The target is a bacterial 5'-deoxynucleotidase.

Target sequence: MTNLYKKITHFVFELSNLKKFKHCGTKFAGIKDPDSLAEHALRASQIAYILAKLEEADIGKCILMTLTHDNGEIRVGDQHKISRRYFDIKPFEHKAFADQTRNLPRKIGRPLVELHQEFEDQKTLESHIARDADILETAFQAKEYYDNGYKTAKLWIESVKKQLKTTSAKKILKEMEKTHFTEWLTS

Starting minibinder sequence: SDEGEMLEEFLKIAREQVASGEPFDIDFYVATYGMLLDEGYAPPSSVDEVKAVFADDPEKAGKFDPFQ

Folding the sequences together gives this model.
Amino acid sequence: MTNLYKKITHFVFELSNLKKFKHCGTKFAGIKDPDSLAEHALRASQIAYILAKLEEADIGKCILMTLTHDNGEIRVGDQHKISRRYFDIKPFEHKAFADQTRNLPRKIGRPLVELHQEFEDQKTLESHIARDADILETAFQAKEYYDNGYKTAKLWIESVKKQLKTTSAKKILKEMEKTHFTEWLTS
Amino acid sequence: SDEGEMLEEFLKIAREQVASGEPFDIDFYVATYGMLLDEGYAPPSSVDEVKAVFADDPEKAGKFDPFQ
Repeated sequence: MTNLYKKITHFVFELSNLKKFKHCGTKFAGIKDPDSLAEHALRASQIAYILAKLEEADIGKCILMTLTHDNGEIRVGDQHKISRRYFDIKPFEHKAFADQTRNLPRKIGRPLVELHQEFEDQKTLESHIARDADILETAFQAKEYYDNGYKTAKLWIESVKKQLKTTSAKKILKEMEKTHFTEWLTS
Repeated sequence: SDEGEMLEEFLKIAREQVASGEPFDIDFYVATYGMLLDEGYAPPSSVDEVKAVFADDPEKAGKFDPFQ
């Protein structure tokens, strides 16, 4: 017989790999110390809270979608640029997340799988907020690199600018562009 | 289109960097080009044009070989 708490324990141990996998993959591979998936998820989910409040959206959904959106990458990895010509990894990433959460009690796991599907579908305000939070976090990383002299990082910021959907995220990005990443030190 | 605009801006920045004579981190240019490929802002055939920007430094140009 399978112990419910053993299954939860397996899930929690698997999450440790979020700390071991690098977020920026090949995109910032030449950078000495790229952040992990866990570090990205931490800041992104806090941005999701702020955006959800500003947009008067469901806070819990926005935070949970953002916090867990990359968990499937533990099993399937980041999609190689060439492989995108041959297949779309997103259904397999979603399947991996579903497989991970099946170790959880159904009342806990099913809502997470449904939120992950909502995130992938991009048809609700909450899913737009979660995606905006995800990519806005990477724009802040790019701005930090830009301010440190990596001038092509502006192309990453421009890519994010084209993808943002919510008014709040667009306004934050505009202010970020005018703000040196160290200015908070004197506030 | 956005595809051509982003690649043109990358090439402009890279050419300005090379012309400046200032030291720079080629690996960041490699990573940025990888992003352009992954996001669809550059066609794979652009790799030769990108390598040409760094042609005076074969070691730097060679860093783009994995994208061929």

None of these binders was made or tested, so every structure and every effect on binding is a prediction.

The first mutant, D25Y/F28Y/L37V, was expected to hurt binding badly compared with the starting design, its parent. In the parent, F28 on binder helix 2 nestled among the target's own F28, I31, Y145, Y150, T152 and A153, a largely hydrophobic patch well suited to a phenyl ring. Binder D25, in a loop, grazed target Y150, and binder L37 rested on target K81. The mutant could not be placed reliably, so we can only suspect that burying the new hydroxyl at position 28 was costly.

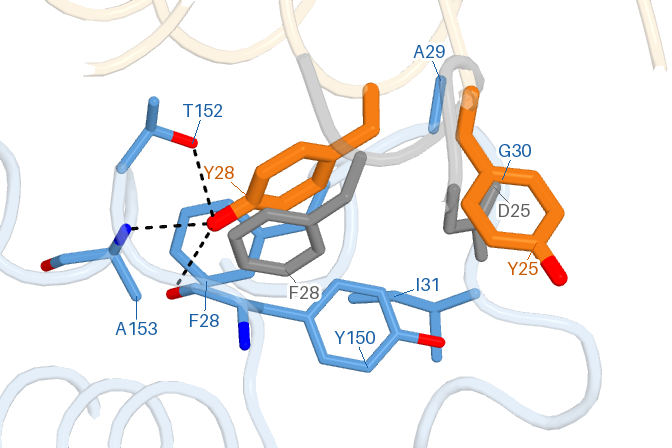
Binder F28Y and D25Y near target F28, I31 and Y150, with old side chains in gray, new ones in orange and target residues in blue. Dashes in these pictures mark polar contacts in a single prediction; a bond that most other predictions lack is treated as absent in the text.

Next came F28N/L37A, which was also expected to hurt a great deal. No dependable binding pose emerged. A small, polar asparagine seemed a poor substitute for a ring in that hydrophobic patch, although the alanine also removed most of the side chain that had met target K81.

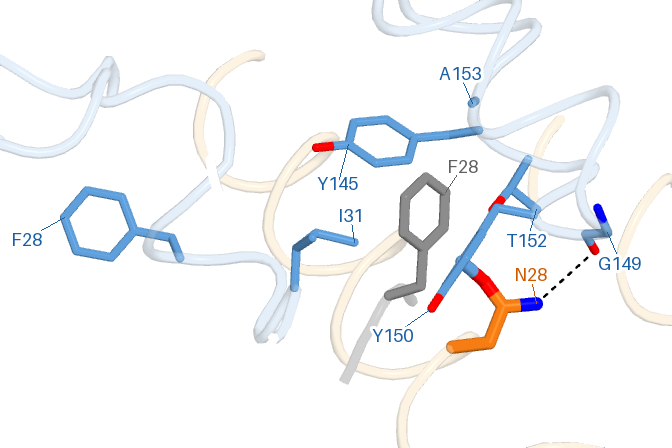
Binder F28N among target F28, I31, Y145 and Y150.

E5A/E39M/A55K was expected to help, and it became the new parent. On binder helix 2, E39 had only brushed target S159 and Q163, whereas M39 settled against Q163. That extra packing may have contributed, but we cannot separate it from the mutations at binder positions 5 and 55, which had no lasting target contact before or after.

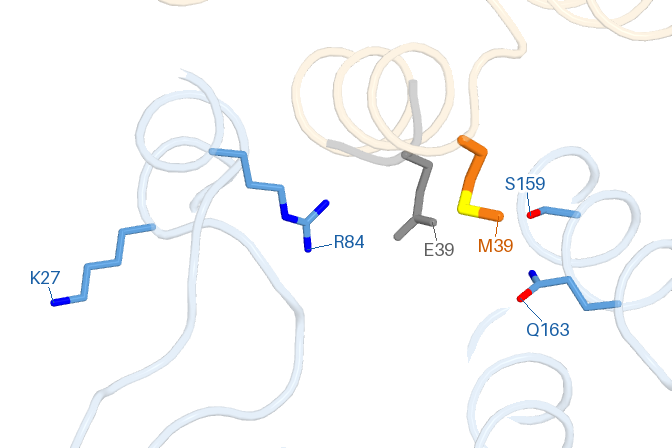
Binder E39M beside target S159 and Q163.

On that parent, D2N/F28M/F67E was expected to hurt severely. Binder M28 still reached target I31 and Y150 but let go of Y145 and A153, suggesting that a flexible chain filled the patch less well than a flat ring. On binder helix 1, N2 offered target K162 a hydrogen bond in place of a salt bridge. Binder T32 also lost a hydrogen bond to target W156, while binder position 67 stayed out of the interface.

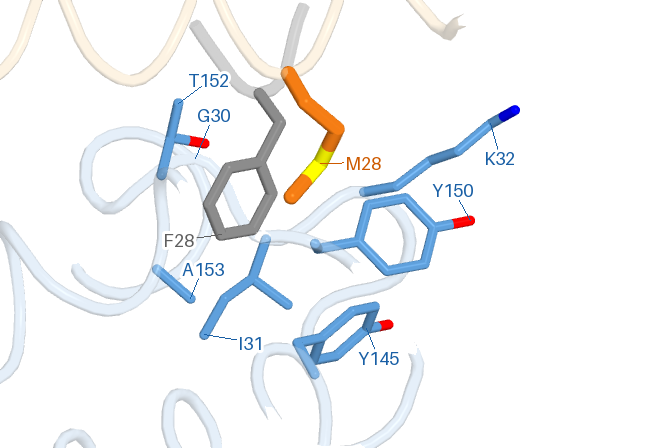
Binder F28M with target I31, Y145, Y150 and A153.

With F24I/P66Q, the expectation was that the pair would help, so both were carried forward. Binder loop position 24 held no stable contact with either side chain, and position 66, in helix 4, merely swapped a glancing touch on target R85 for one on target I82. The contacts did not explain this gain.

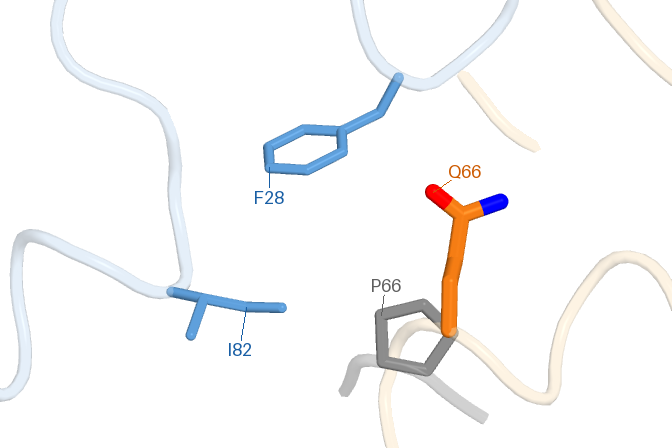
Binder P66Q with target F28 and I82.

Then came K12R/Q17E on helix 1, which was expected to help as well and took over as parent. Neither old residue had engaged the target steadily. Now binder E17 skimmed target G149, and binder R12 lay near target K154, normally an unfavorable pairing of positive charges. Elsewhere, binder F28 picked up packing against target F28, while binder A31 lost target I31. Perhaps the binder sat a little differently, but the reason for the gain remained unclear.

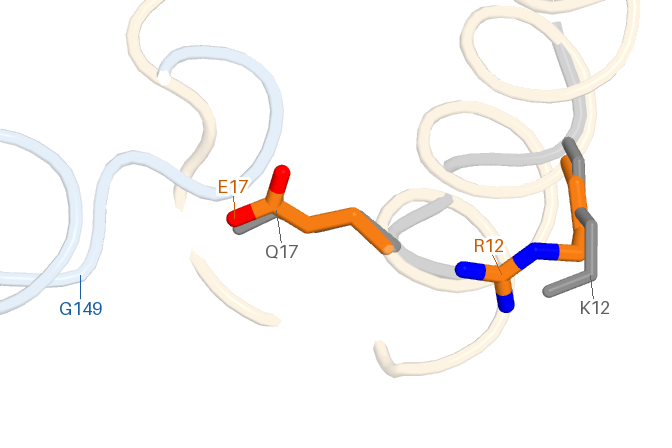
Binder Q17E and K12R, shown with target G149.

E17K/D25E/F28Y was expected to hurt sharply, and its position on the target was uncertain. In the parent, binder D25 had lain against target Y150 and hydrogen-bonded to it, a geometry that a longer glutamate might miss. But the mutant also reversed a charge at binder position 17 and added a hydroxyl at 28, so the blame could not be assigned.

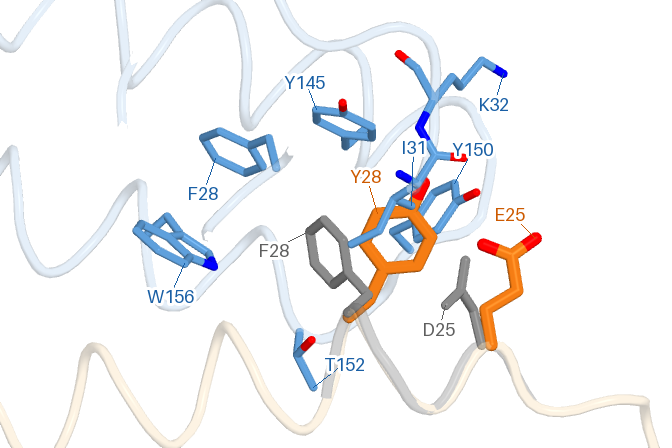
Binder F28Y and D25E, overlaid on the parent's pose, near target Y145, Y150 and W156.

What about D2E/M6F/M35L? It was expected to hurt, though less dramatically. Binder E2 kept the salt bridge to target K162, and binder F6 covered the same target residues as M6, namely L155, E158, S159 and K162. The visible losses lay on binder helix 2, where L35 held target W156 but gave up L155 and S159, and binder F28 parted from target F28. Methionine's longer reach may have mattered at position 35.

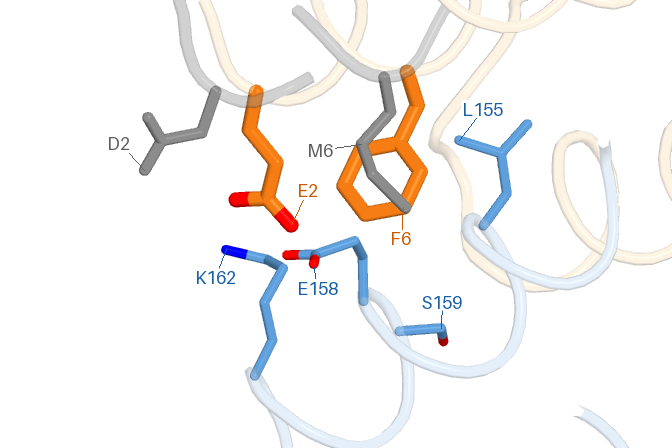
Binder M6F and D2E along target L155, E158, S159 and K162.

For M6L/A31E/Y41R, the prediction was that binding would be badly hurt. There was no trustworthy complex to inspect, so consider the parent. Binder Y41, in a loop, had hydrogen-bonded to target S159 and leaned on K162, whose charge could repel an arginine. Binder A31 had been tucked against target K27, perhaps too closely to admit glutamate despite the attractive charge. Leucine may also have fitted the target helix less well than binder M6.

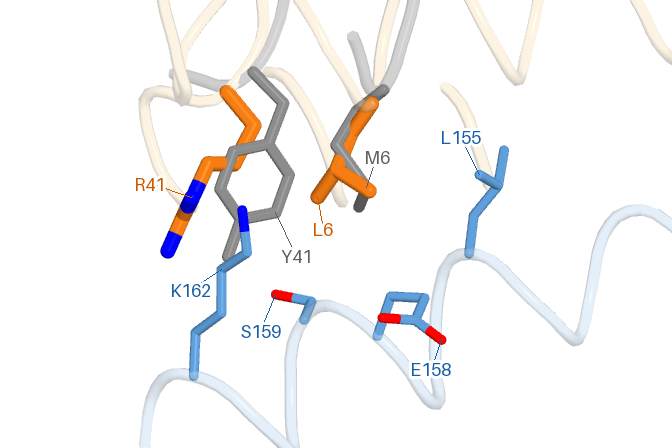
Binder M6L and Y41R near target L155, S159 and K162.

F10K/F28Y was likewise expected to hurt greatly, and it yielded no convincing pose. On binder helix 1, F10 had covered target T152 and L155, so lysine would have brought a charge onto a mostly nonpolar surface. Tyrosine at binder position 28 again accompanied a large loss, though again alongside another mutation.

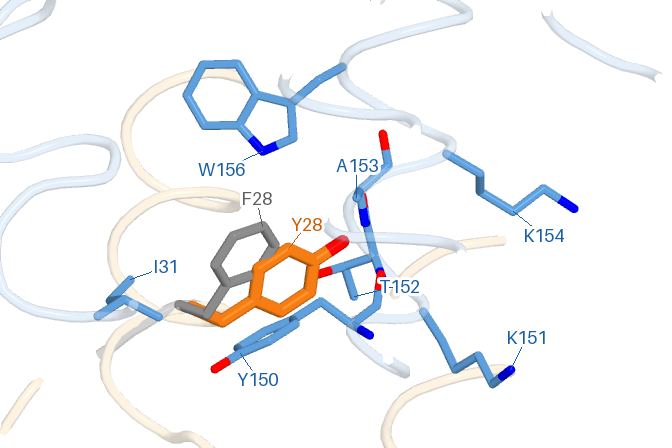
Binder F28Y, superimposed on the parent's pose, with target I31, Y150 and W156.

The mutant F10N/E17D/Y41F was expected to hurt heavily too. Its contacts could not be read with confidence, but the chemistry offered suspects. Asparagine removed the binder ring that had lain on target T152 and L155, and phenylalanine at binder position 41 lacked the hydroxyl for a side-chain hydrogen bond to target S159. Binder E17 had made only a faint contact.

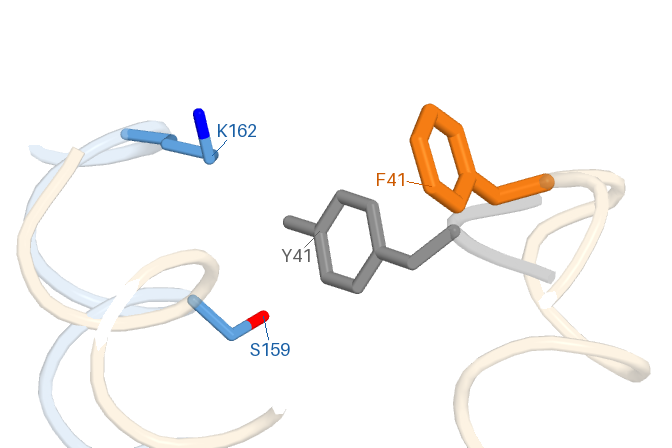
Binder Y41F, placed in the parent's pose, beside target S159 and K162.

Turning to E17D/Y29F, we again had a mutant expected to hurt by a wide margin. Binder E17 had just reached target G149, and Y29, on binder helix 2, had rested against target T152 without a hydrogen bond to it. Both mutations were conservative, yet no reliable pose survived. Those modest contacts did not account for so large a loss.

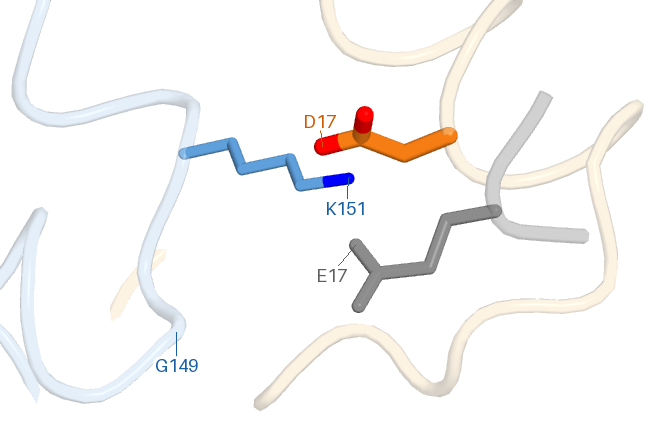
Binder E17D near target G149 and K151.

I13L/F28L was expected to hurt substantially, and here we could see what changed. Binder L28 retained only target Y150, losing F28, I31, Y145, A153 and W156. On binder helix 1, L13 kept target K151 and T152 but lost K154. Packing also disappeared between binder F10 and target T152, and between binder D25 and target Y150, although binder R12 no longer crowded target K154. As with methionine, hydrophobicity alone seemed insufficient at position 28.

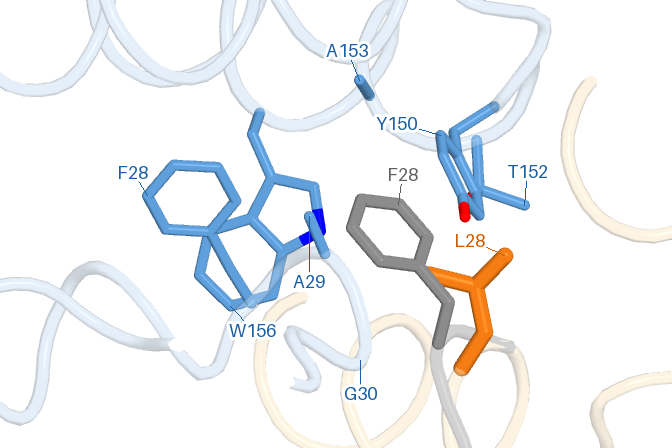
Binder F28L among target F28, Y150, A153 and W156.

Together, the mutations in D25N/A31V were expected to hurt severely, leaving the binding mode unresolved. Asparagine removed the charge from the binder's hydrogen-bond partner for target Y150. Valine added a branched side chain where binder A31 had met target K27, and, like the earlier glutamate, it may have needed more room than was available.

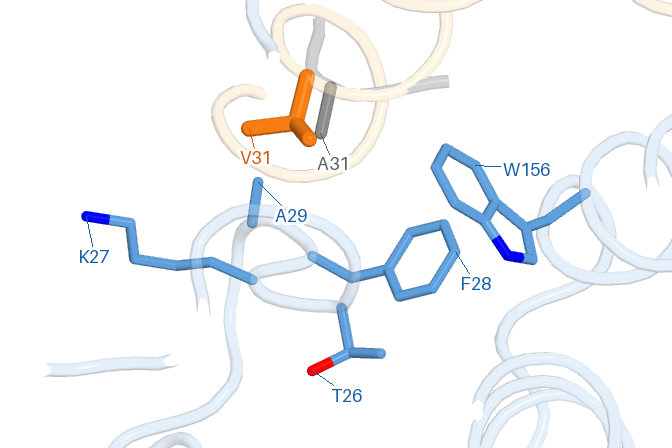
Binder A31V beside target T26, K27, F28 and W156.

E9A/I13V/A31V was expected to hurt a great deal as well. In the parent, E9 on binder helix 1 had formed a salt bridge with target K154 and lain against L155. Alanine could not supply that charge, and valine shortened binder I13 where it had spanned target K151, T152 and K154. Without a credible pose, these losses and crowding at binder position 31 all remained possible causes.

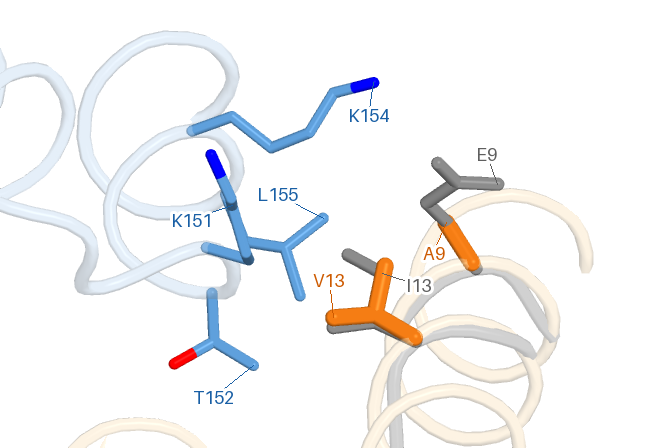
Binder I13V and E9A, overlaid on the parent's pose, with target K151, T152, K154 and L155.

With Y29R/Y41N, binding was expected to be badly hurt, and the mutant found no clear place on the target. It lacked both the binder ring that had touched target T152 and the one that had engaged target S159 and K162. Arginine and asparagine presumably could not reproduce that aromatic packing.

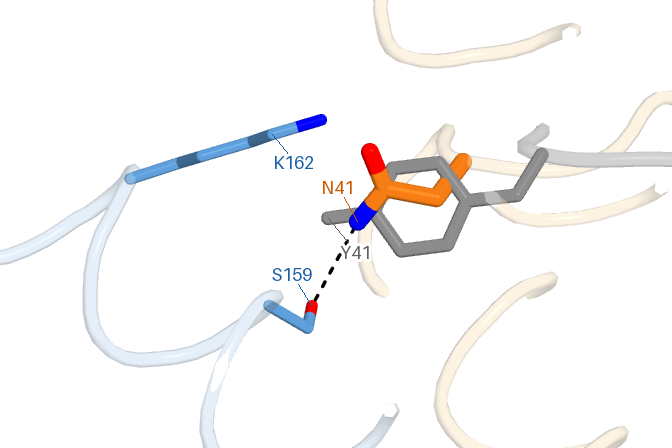
Binder Y41N next to target S159 and K162.

The best design therefore carried E5A/K12R/Q17E/F24I/E39M/A55K/P66Q. Together these mutations were expected to help greatly relative to the start, and the interface was predicted with confidence.

Final sequence: SDEGAMLEEFLRIAREEVASGEPIDIDFYVATYGMLLDMGYAPPSSVDEVKAVFKDDPEKAGKFDQFQ

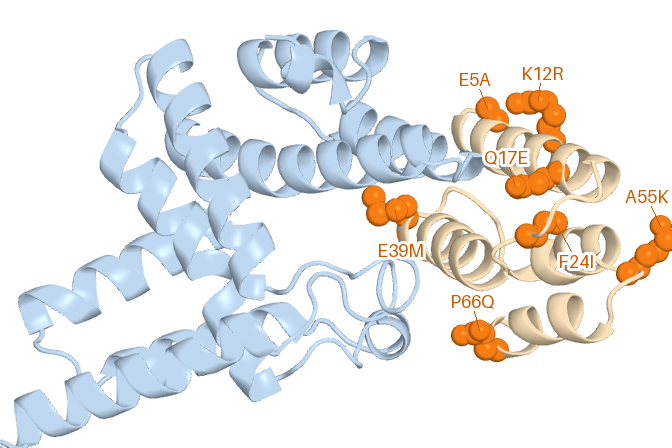
The whole final complex, with the target in pale blue, the binder in pale orange and side chains that differ from the start as orange spheres.

So what did this target want from a binder? The predictions favored a hydrophobic center, with phenylalanine at binder position 28 against target F28, I31, Y145, Y150, A153 and W156. Around it, they favored binder M6, F10, I13, Y29 and M35 along the target helix from K151 to K162, and a small alanine at binder position 31. Polar partners completed that surface. Binder D2 and E9 formed salt bridges with target K162 and K154, respectively, while hydrogen bonds joined binder D25 to target Y150, binder T32 to target T152 and W156, and binder Y41 to target S159.

The predictions argued against replacing binder F28, putting polar residues at position 10, enlarging A31, shortening M35 or exchanging the tyrosines at 29 and 41. Each warning is an inference, because no mutation was tried alone. The predicted gains all came from mutations at the rim of the interface or away from it, with the central side chains left in place.